Scientist: The target is an EVE domain-containing protein, with this sequence: MSSNVFLVPYDSETFERTVLSEVDLSDYPDRPDELSGSESARFWGVEAGSSTETYFEKMDEGDLLLFYHEDEYVGTGRVGTTFTDTDEWASTTFWDDEPATLIYTVEDFTATSVPKAAVNTVFDYSDGYNPSGLIRVADNRVDNTLEAIELAVKQYT

The starting minibinder is: QSLKEMLREFIRENPDTPYAFDATYPLKALQRLEAMQTPAGRRALARRAAADASGLGDDDAQQQ

Folding the sequences together gives this model.
């Protein structure tokens, strides 16, 4: 049974196009087959061959995502489907040709406003910790269930 | 029963509530204060801060 927590820092404005905004897939008949069963989706990506690919490979459906931007956690969600976007559809359509082909969908997205100090303290990171890319929170740092974390961070809107 | 033990018991008994997360914060703060009481604990905290400055995840340590 999956119980991973991932910290997902982002810098790109294209995050707004596919995660902060839900994509109406009916407008994209050329979408990947992995998205063909949905009317809408939120999704994000990882570059193949990058150091963060090893964390992407550990994602399972239902894993918790905490999105990080400029000293705060700005959203939470759950991993849905993961796949390789072989045709680079997301990159060319939404992400200004950024070479991210390792895609995960984001279920149950909720915008949040959690100071990084709260998340750093609970996961036993130093006060100044900033994740440098997609990382998995090590098991020995997670003292709460994913539901407890999700419910707590959702109270910060 | 110490405050740490009470917080651990609360978290264990209420695992799927936001309050378990909320109780974890003071528990971690108490553990840090206790570590600060010894030279060994202060050295461990300093090493953690140095390691954390890179922003890497723990799985990245296997590559170094």
């Amino acid at each position: 049974m999956s119980s991973n927590v991932f910290l997902v820092p982002y810098d790109s404005e294209t995050f707004e196009r596919t995660v902060l905004s839900e994509v109406d897939l009916s407008d994209y008949p050329d979408r990947p087959d992995e998205l063909s069963g949905s009317e809408s989706a939120r999704f994000w990506g990882v570059e193949a061959g990058s150091s963060t690919e090893t964390y992407f490979e550990k994602m399972d459906e239902g894993d918790l995502l905490l999105f990080y931007h400029e000293d705060e956690y700005v959203g939470t969600g759950r991993v849905g489907t993961t796949f390789t976007d072989t045709d680079e559809w997301a990159s060319t359509t939404f992400w200004d040709d950024e070479p991210a082909t390792l895609i995960y969908t984001v279920e149950d997205f909720t915008a949040t406003s959690v100071p990084k100090a709260a998340v750093n303290t609970v996961f036993d990171y130093s006060d100044g910790y900033n994740p440098s890319g997609l990382i998995r929170v090590a098991d020995n740092r997670v003292d709460n269930t994913l539901e407890a974390i999700e419910l707590a961070v959702k109270q910060y809107t | 029963q110490s405050l740490k033990e009470m917080l651990r018991e609360f978290i264990r008994e209420n695992p799927d509530t936001p309050y378990a997360f909320d109780a974890t914060y003071p528990l971690k703060a108490l553990q840090r204060l206790e570590a600060m009481q010894t030279p060994a604990g202060r050295r461990a905290l300093a090493r953690r801060a140095a390691a954390d400055a890179s922003g890497l995840g723990d799985d990245d340590a296997q590559q170094q």

Colleague: All the structures and binding outcomes here come from computational prediction rather than measurement.

Scientist: What happens with D16M and G55K, both in binder loops, together with R48K in helix 3?

Colleague: The predicted effect is negative, so the starting design remains the running best. Met16 lies against the target's Thr145 and Glu147, giving up a hydrogen bond to Thr145, while Lys48 preserves the salt bridge to target Asp124. Lys55 loses glycine's backbone hydrogen bonds to target Tyr129 and Ser132, and neighboring binder Leu56 lets go of Tyr129. That loop is a plausible cause, though the mutations aren't separated.

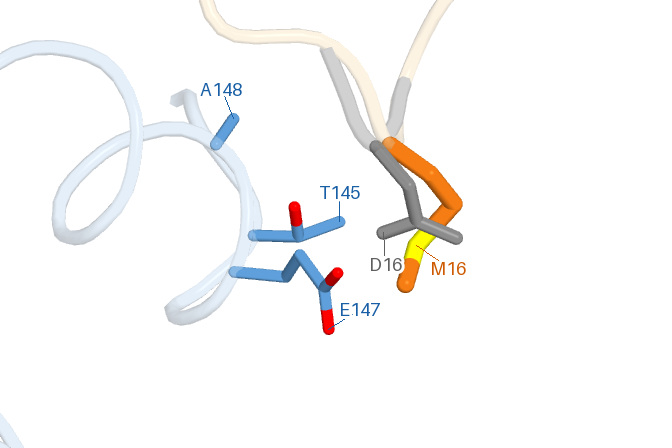
D16M near target Thr145, Glu147 and Ala148, with the old side chain gray, the new one orange and target residues blue. These views use one predicted model apiece and draw its polar contacts as dashes; the text counts only contacts that most of the models share.

Scientist: What about T24Y, in the binder's helix 2?

Colleague: Predicted affinity is far lower. Thr24 rests against target Val122 and hydrogen-bonds to Asn144, whereas the tyrosine mutant has no reliable placement on the target. A site suited to a small polar side chain probably cannot accommodate the ring.

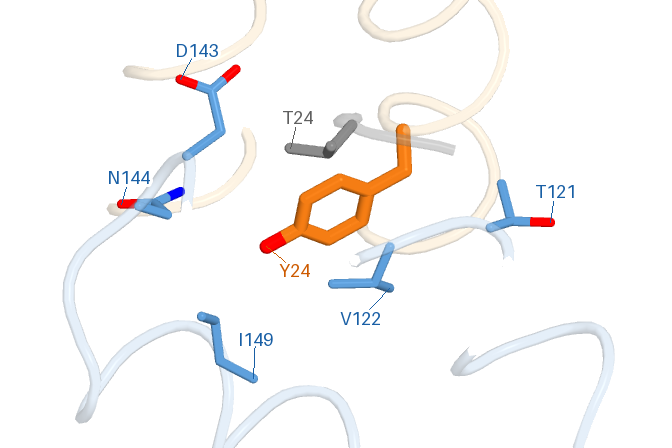
T24Y with target Thr121, Val122, Asp143, Asn144 and Ile149.

Scientist: And F21Q and D22T in helix 2, with A49Q in helix 3?

Colleague: That mutant is far inferior by the score, and its binding position is uncertain. Binder Phe21 normally covers the target's nonpolar Val122, Ile149 and Ala152, while Asp22 and Ala49 only graze the target. Putting polar glutamine on that hydrophobic patch is the likeliest problem, although the other mutations may contribute.

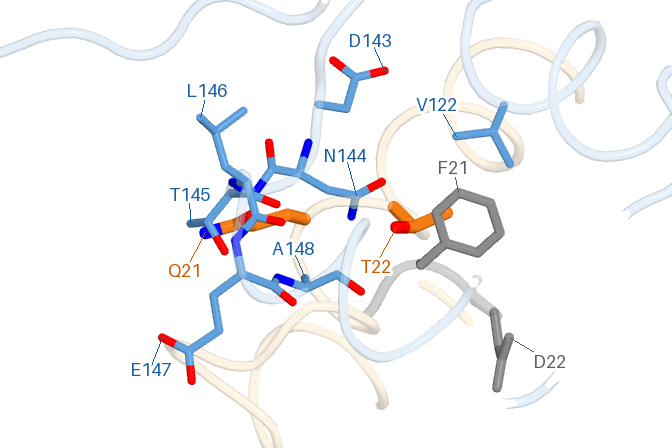
F21Q and D22T laid onto the earlier design's pose, with target residues including Val122, Asn144 and Ala148.

Scientist: How do the loop mutations Q1M and D16K fare with A29V in helix 2?

Colleague: Predicted affinity is higher, and this becomes the running best with all three carried forward. Binder Asp16 hydrogen-bonded to target Thr145 but sat near the like charge of Glu147; Lys16 instead lies along Glu147. Relieving that repulsion may help, but Met16 removed the charge too, in a mutant that lost ground. Met1 makes no lasting contact and Val29 just brushes target Thr121. No single mutation can take the credit.

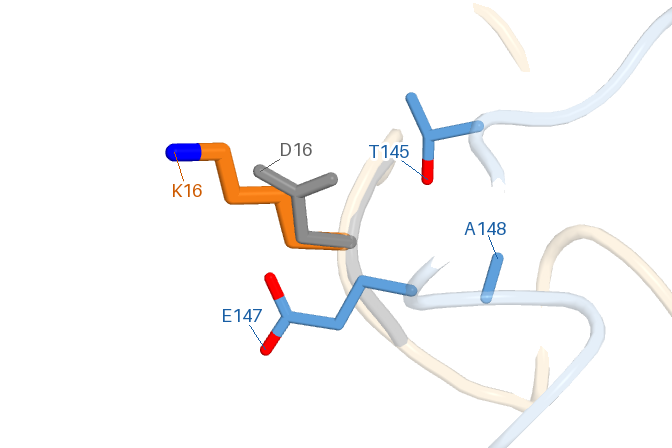
D16K beside target Thr145, Glu147 and Ala148.

Scientist: What does K16P do in that same loop?

Colleague: It has a large negative predicted effect. Lysine's contact with target Glu147 gives way to a complex that cannot be modelled with confidence. Proline removes the positive charge and constrains the backbone directly after binder Pro15, so it may distort the loop's approach to target Thr145.

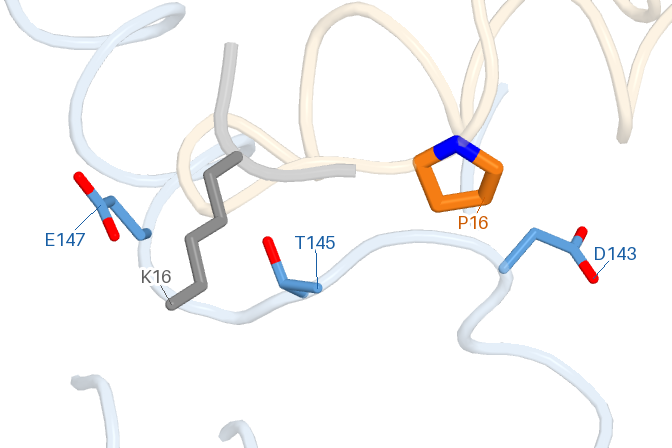
K16P laid onto the earlier design's pose, near target Asp143, Thr145 and Glu147.

Scientist: Take P18L and T24V in helix 2, plus D58N in helix 4.

Colleague: Predicted affinity is much lower, with no dependable binding arrangement. In the running best, Pro18 nestles against target Leu151, Ala152 and Gln155, and Asp58 forms a salt bridge with target Arg141. Asparagine lacks that charge, and valine, though shaped like Thr24, lacks the hydroxyl for bonding to target Asn144. Any of these changes could matter.

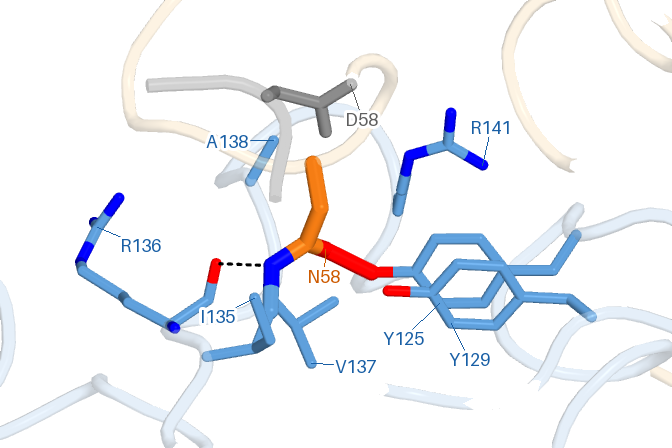
D58N with target residues including Arg136, Ala138 and Arg141.

Scientist: Suppose D58N comes with F21Y and the loop mutation L56A.

Colleague: By the score it is far inferior. The binder shifts, although Tyr21 still covers target Val122, Ile149 and Ala152. Asn58 leaves target Ala138 and Arg141 and merely skims Ile135. Binder Ala56 loses the backbone hydrogen bond to target Tyr129, and Gly55 loses its bonds to Tyr129 and Ser132. The visible damage lies around the loop and helix 4, but that doesn't clear the added hydroxyl at 21.

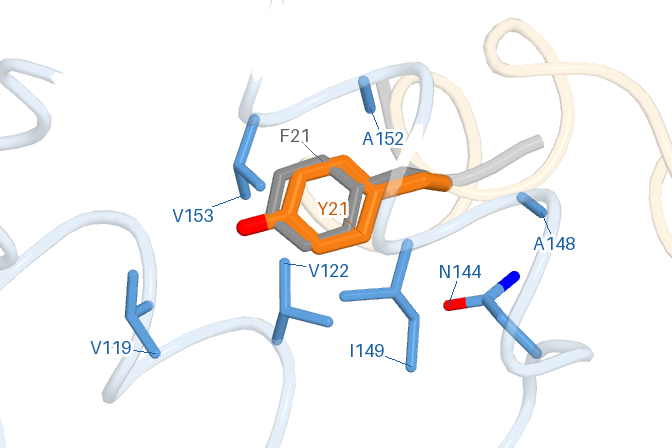
F21Y with target residues including Val122, Ile149 and Ala152.

Scientist: What about S2T, near the binder's N-terminus?

Colleague: Predicted affinity is essentially unchanged, and Ser2 stays. Neither side chain makes steady contact with the target, so the extra methyl group presumably has little to act on.

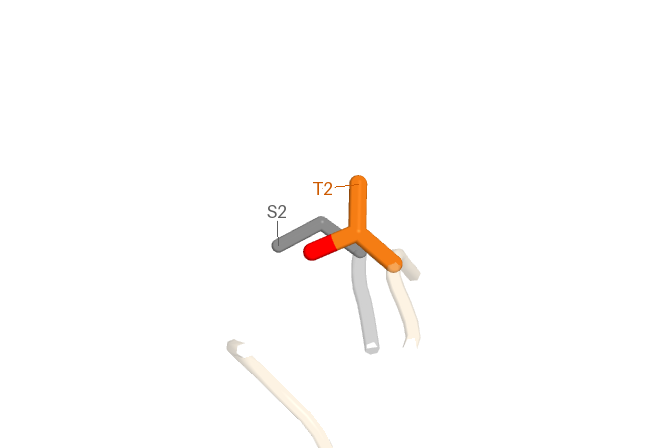
S2T, with no target residue close enough to be drawn.

Scientist: And D59L in helix 4?

Colleague: The predicted effect is negative. Binder Asp59 lies against target Tyr55 and forms salt bridges with Lys58 and Arg136. Leucine cannot pair with those charges and makes only a backbone hydrogen bond to Tyr55. Binder Gly55 also loses its bonds to target Tyr129 and Ser132, suggesting that the acid helps hold the preceding loop in place.

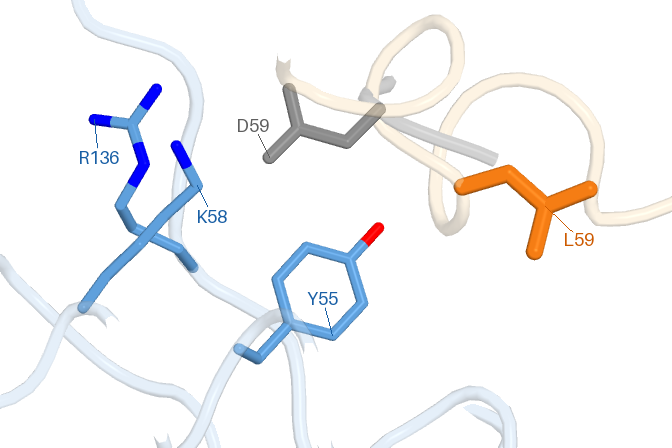
D59L beside target Tyr55, Lys58 and Arg136.

Scientist: How does A20T in helix 2 do with D52I in helix 3 and D58Y in helix 4?

Colleague: Far lower affinity is predicted, and the binder finds no convincing position. Binder Ala20 had a backbone hydrogen bond to target Asn144, Asp52 hydrogen-bonded to target Ser126, and Asp58 paired with target Arg141. Swapping both acids for bulky neutral residues probably undoes that polar network, though their separate effects and that of Thr20 are unknown.

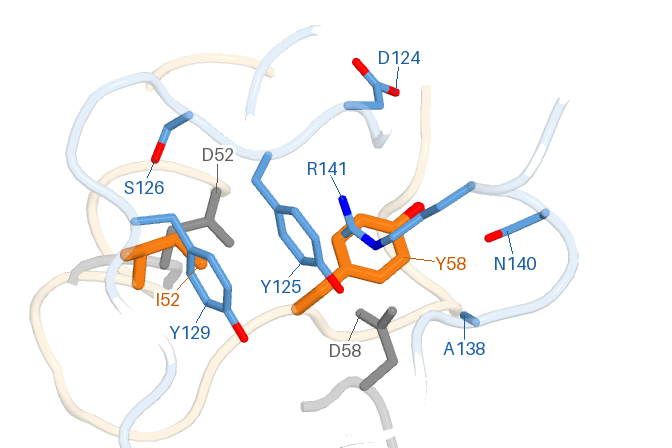
D58Y and D52I laid onto the earlier design's pose, with target residues including Ser126, Tyr129 and Arg141.

Scientist: Does Y25F in helix 2 make a difference?

Colleague: The predicted effect is about neutral, so Tyr25 is retained. Phenylalanine sits against the same target residues, Ala118, Thr121 and Val122. The ring appears to do the work, with little need for the hydroxyl.

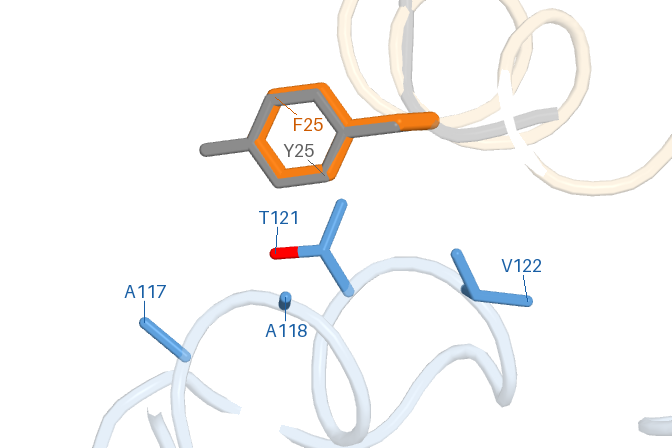
Y25F with target Ala117, Ala118, Thr121 and Val122.

Scientist: What happens with G55E in the loop after helix 3?

Colleague: It is inferior to the running best by the score. Glycine's backbone hydrogen bonds to target Tyr129 and Ser132 dwindle to glancing contact, and binder Asp52 and Leu56 both lose Tyr129. A new salt bridge from binder Lys28 to target Asp124 doesn't make up for it. Lysine disrupted this loop similarly, so the close backbone fit probably depends on having no side chain, whatever its charge.

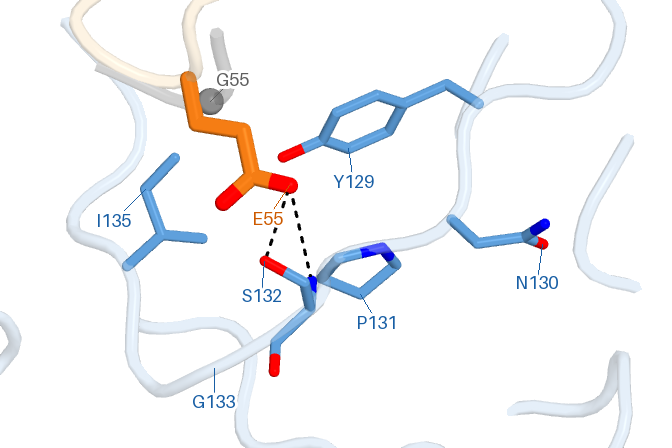
G55E, with the old binder laid onto the new pose, near target residues including Tyr129, Pro131 and Ser132.

Scientist: Consider A20Y and T24N in helix 2, with D59Q in helix 4.

Colleague: The predicted effect is strongly negative, and no trustworthy complex emerges. Binder Ala20 and Thr24 both hydrogen-bond to target Asn144, so a large ring and a differently shaped polar group may crowd that spot. Gln59 also lacks the charge that paired with target Lys58 and Arg136. The blame can't be apportioned.

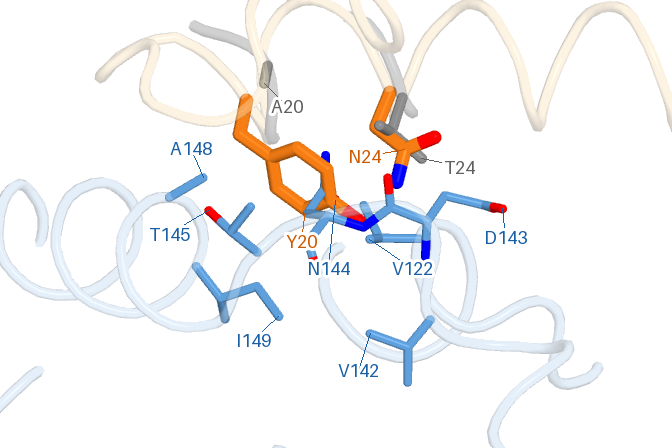
A20Y and T24N laid onto the earlier design's pose, with target residues including Val122, Asn144 and Ile149.

Scientist: What about F21I in helix 2?

Colleague: Predicted affinity comes out lower. Isoleucine keeps phenylalanine's contacts with target Val122, Ile149 and Ala152 and adds Asn144 and Ala148, but binder Tyr25 loses target Ala118. The contacts alone don't explain the drop well. Perhaps a flat ring fills this patch better than a branched chain does.

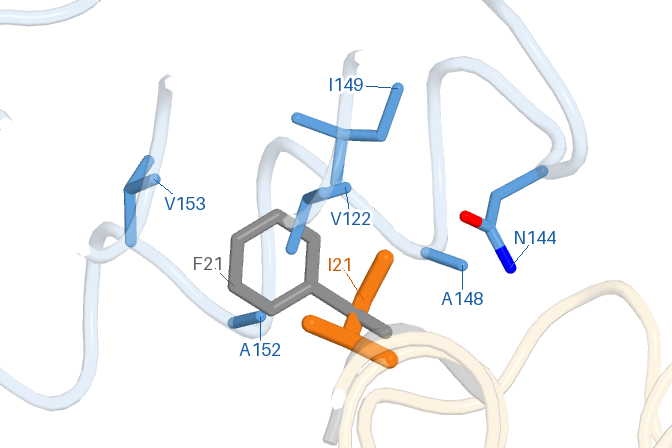
F21I with target residues including Val122, Ala148, Ile149 and Ala152.

Scientist: And D52S in helix 3?

Colleague: That gives a negative predicted effect. Binder Asp52 hydrogen-bonds to both the backbone and side chain of target Ser126 and leans against Tyr129. Serine keeps only the Tyr129 contact. Although polar, it is probably too short to replace the carboxylate.

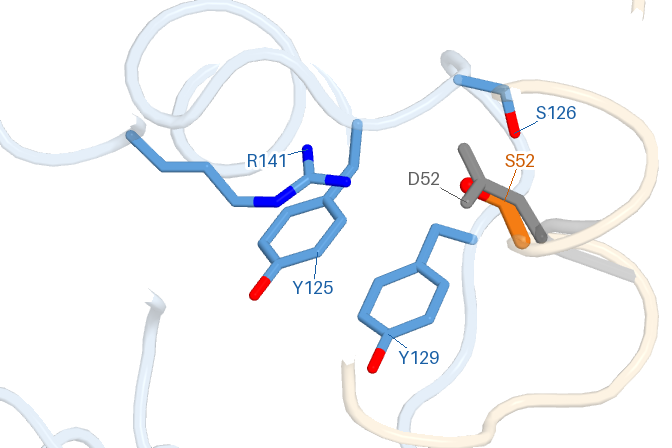
D52S beside target Tyr125, Ser126, Tyr129 and Arg141.

Scientist: How about I11N in helix 1, T24I in helix 2 and G55L in the loop?

Colleague: The mutant is greatly inferior by the score, and where it would sit is unresolved. Binder Ile11 had only light contact with target Asp143 and Asn144. Ile24 lacks the hydroxyl for Asn144, and Leu55 adds bulk where glycine approached target Tyr129 and Ser132. Those two fit the earlier losses at these positions, though neither is isolated here.

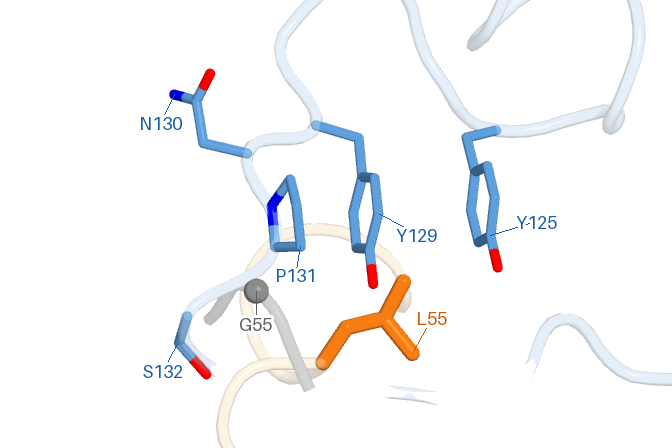
G55L laid onto the earlier design's pose, with target residues including Tyr129, Pro131 and Ser132.

Scientist: What does D22H do in helix 2?

Colleague: The predicted effect is positive, making this the running best. Binder Asp22 scarcely reached target Ala152 and Gln155, whereas histidine settles against Ala152 and hydrogen-bonds to Gln155. Its ring offers both a flat surface and polar nitrogens, which seems to suit this edge of the hydrophobic patch.

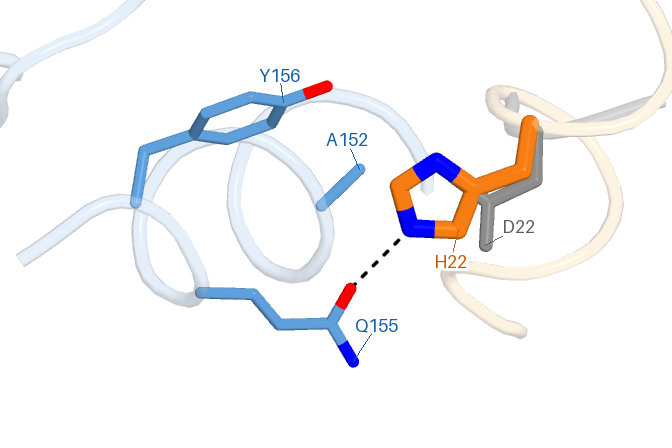
D22H with target Ala152, Gln155 and Tyr156.

Scientist: Which design is best overall?

Colleague: The one carrying Q1M, D16K, D22H and A29V. It is far superior to the start by the score, and its interface is confidently predicted.

Its sequence is: MSLKEMLREFIRENPKTPYAFHATYPLKVLQRLEAMQTPAGRRALARRAAADASGLGDDDAQQQ

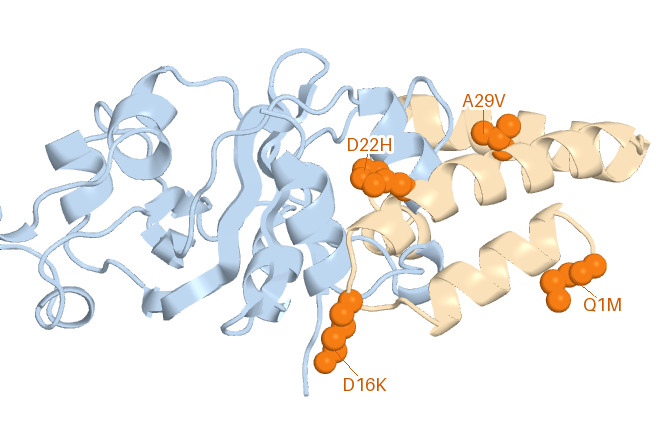
The final complex, with the target pale blue, the binder pale orange and side chains that differ from the start as orange spheres.

Scientist: So what does this target want from a binder?

Colleague: The predictions favor a hydrophobic center on helix 2 with well-matched polar contacts around it. Binder position 21 prefers phenylalanine over target Val122, Ile149 and Ala152, and position 25 accepts tyrosine or phenylalanine. Small, polar Thr24 suits target Asn144, while His22 extends the interface to Gln155. Pro18 and Ala20 are worth keeping, and Lys16 fits near target Glu147, though those three rest largely on combined mutations.

Farther along the binder, the predictions favor Asp52 for target Ser126, Gly55 for backbone bonds to Tyr129 and Ser132, and Asp59 for target Lys58. Less directly, they support Asp58 opposite target Arg141. They argue against proline at 16, bulk at 24, a side chain at 55, and removing the acids at 52, 58 or 59.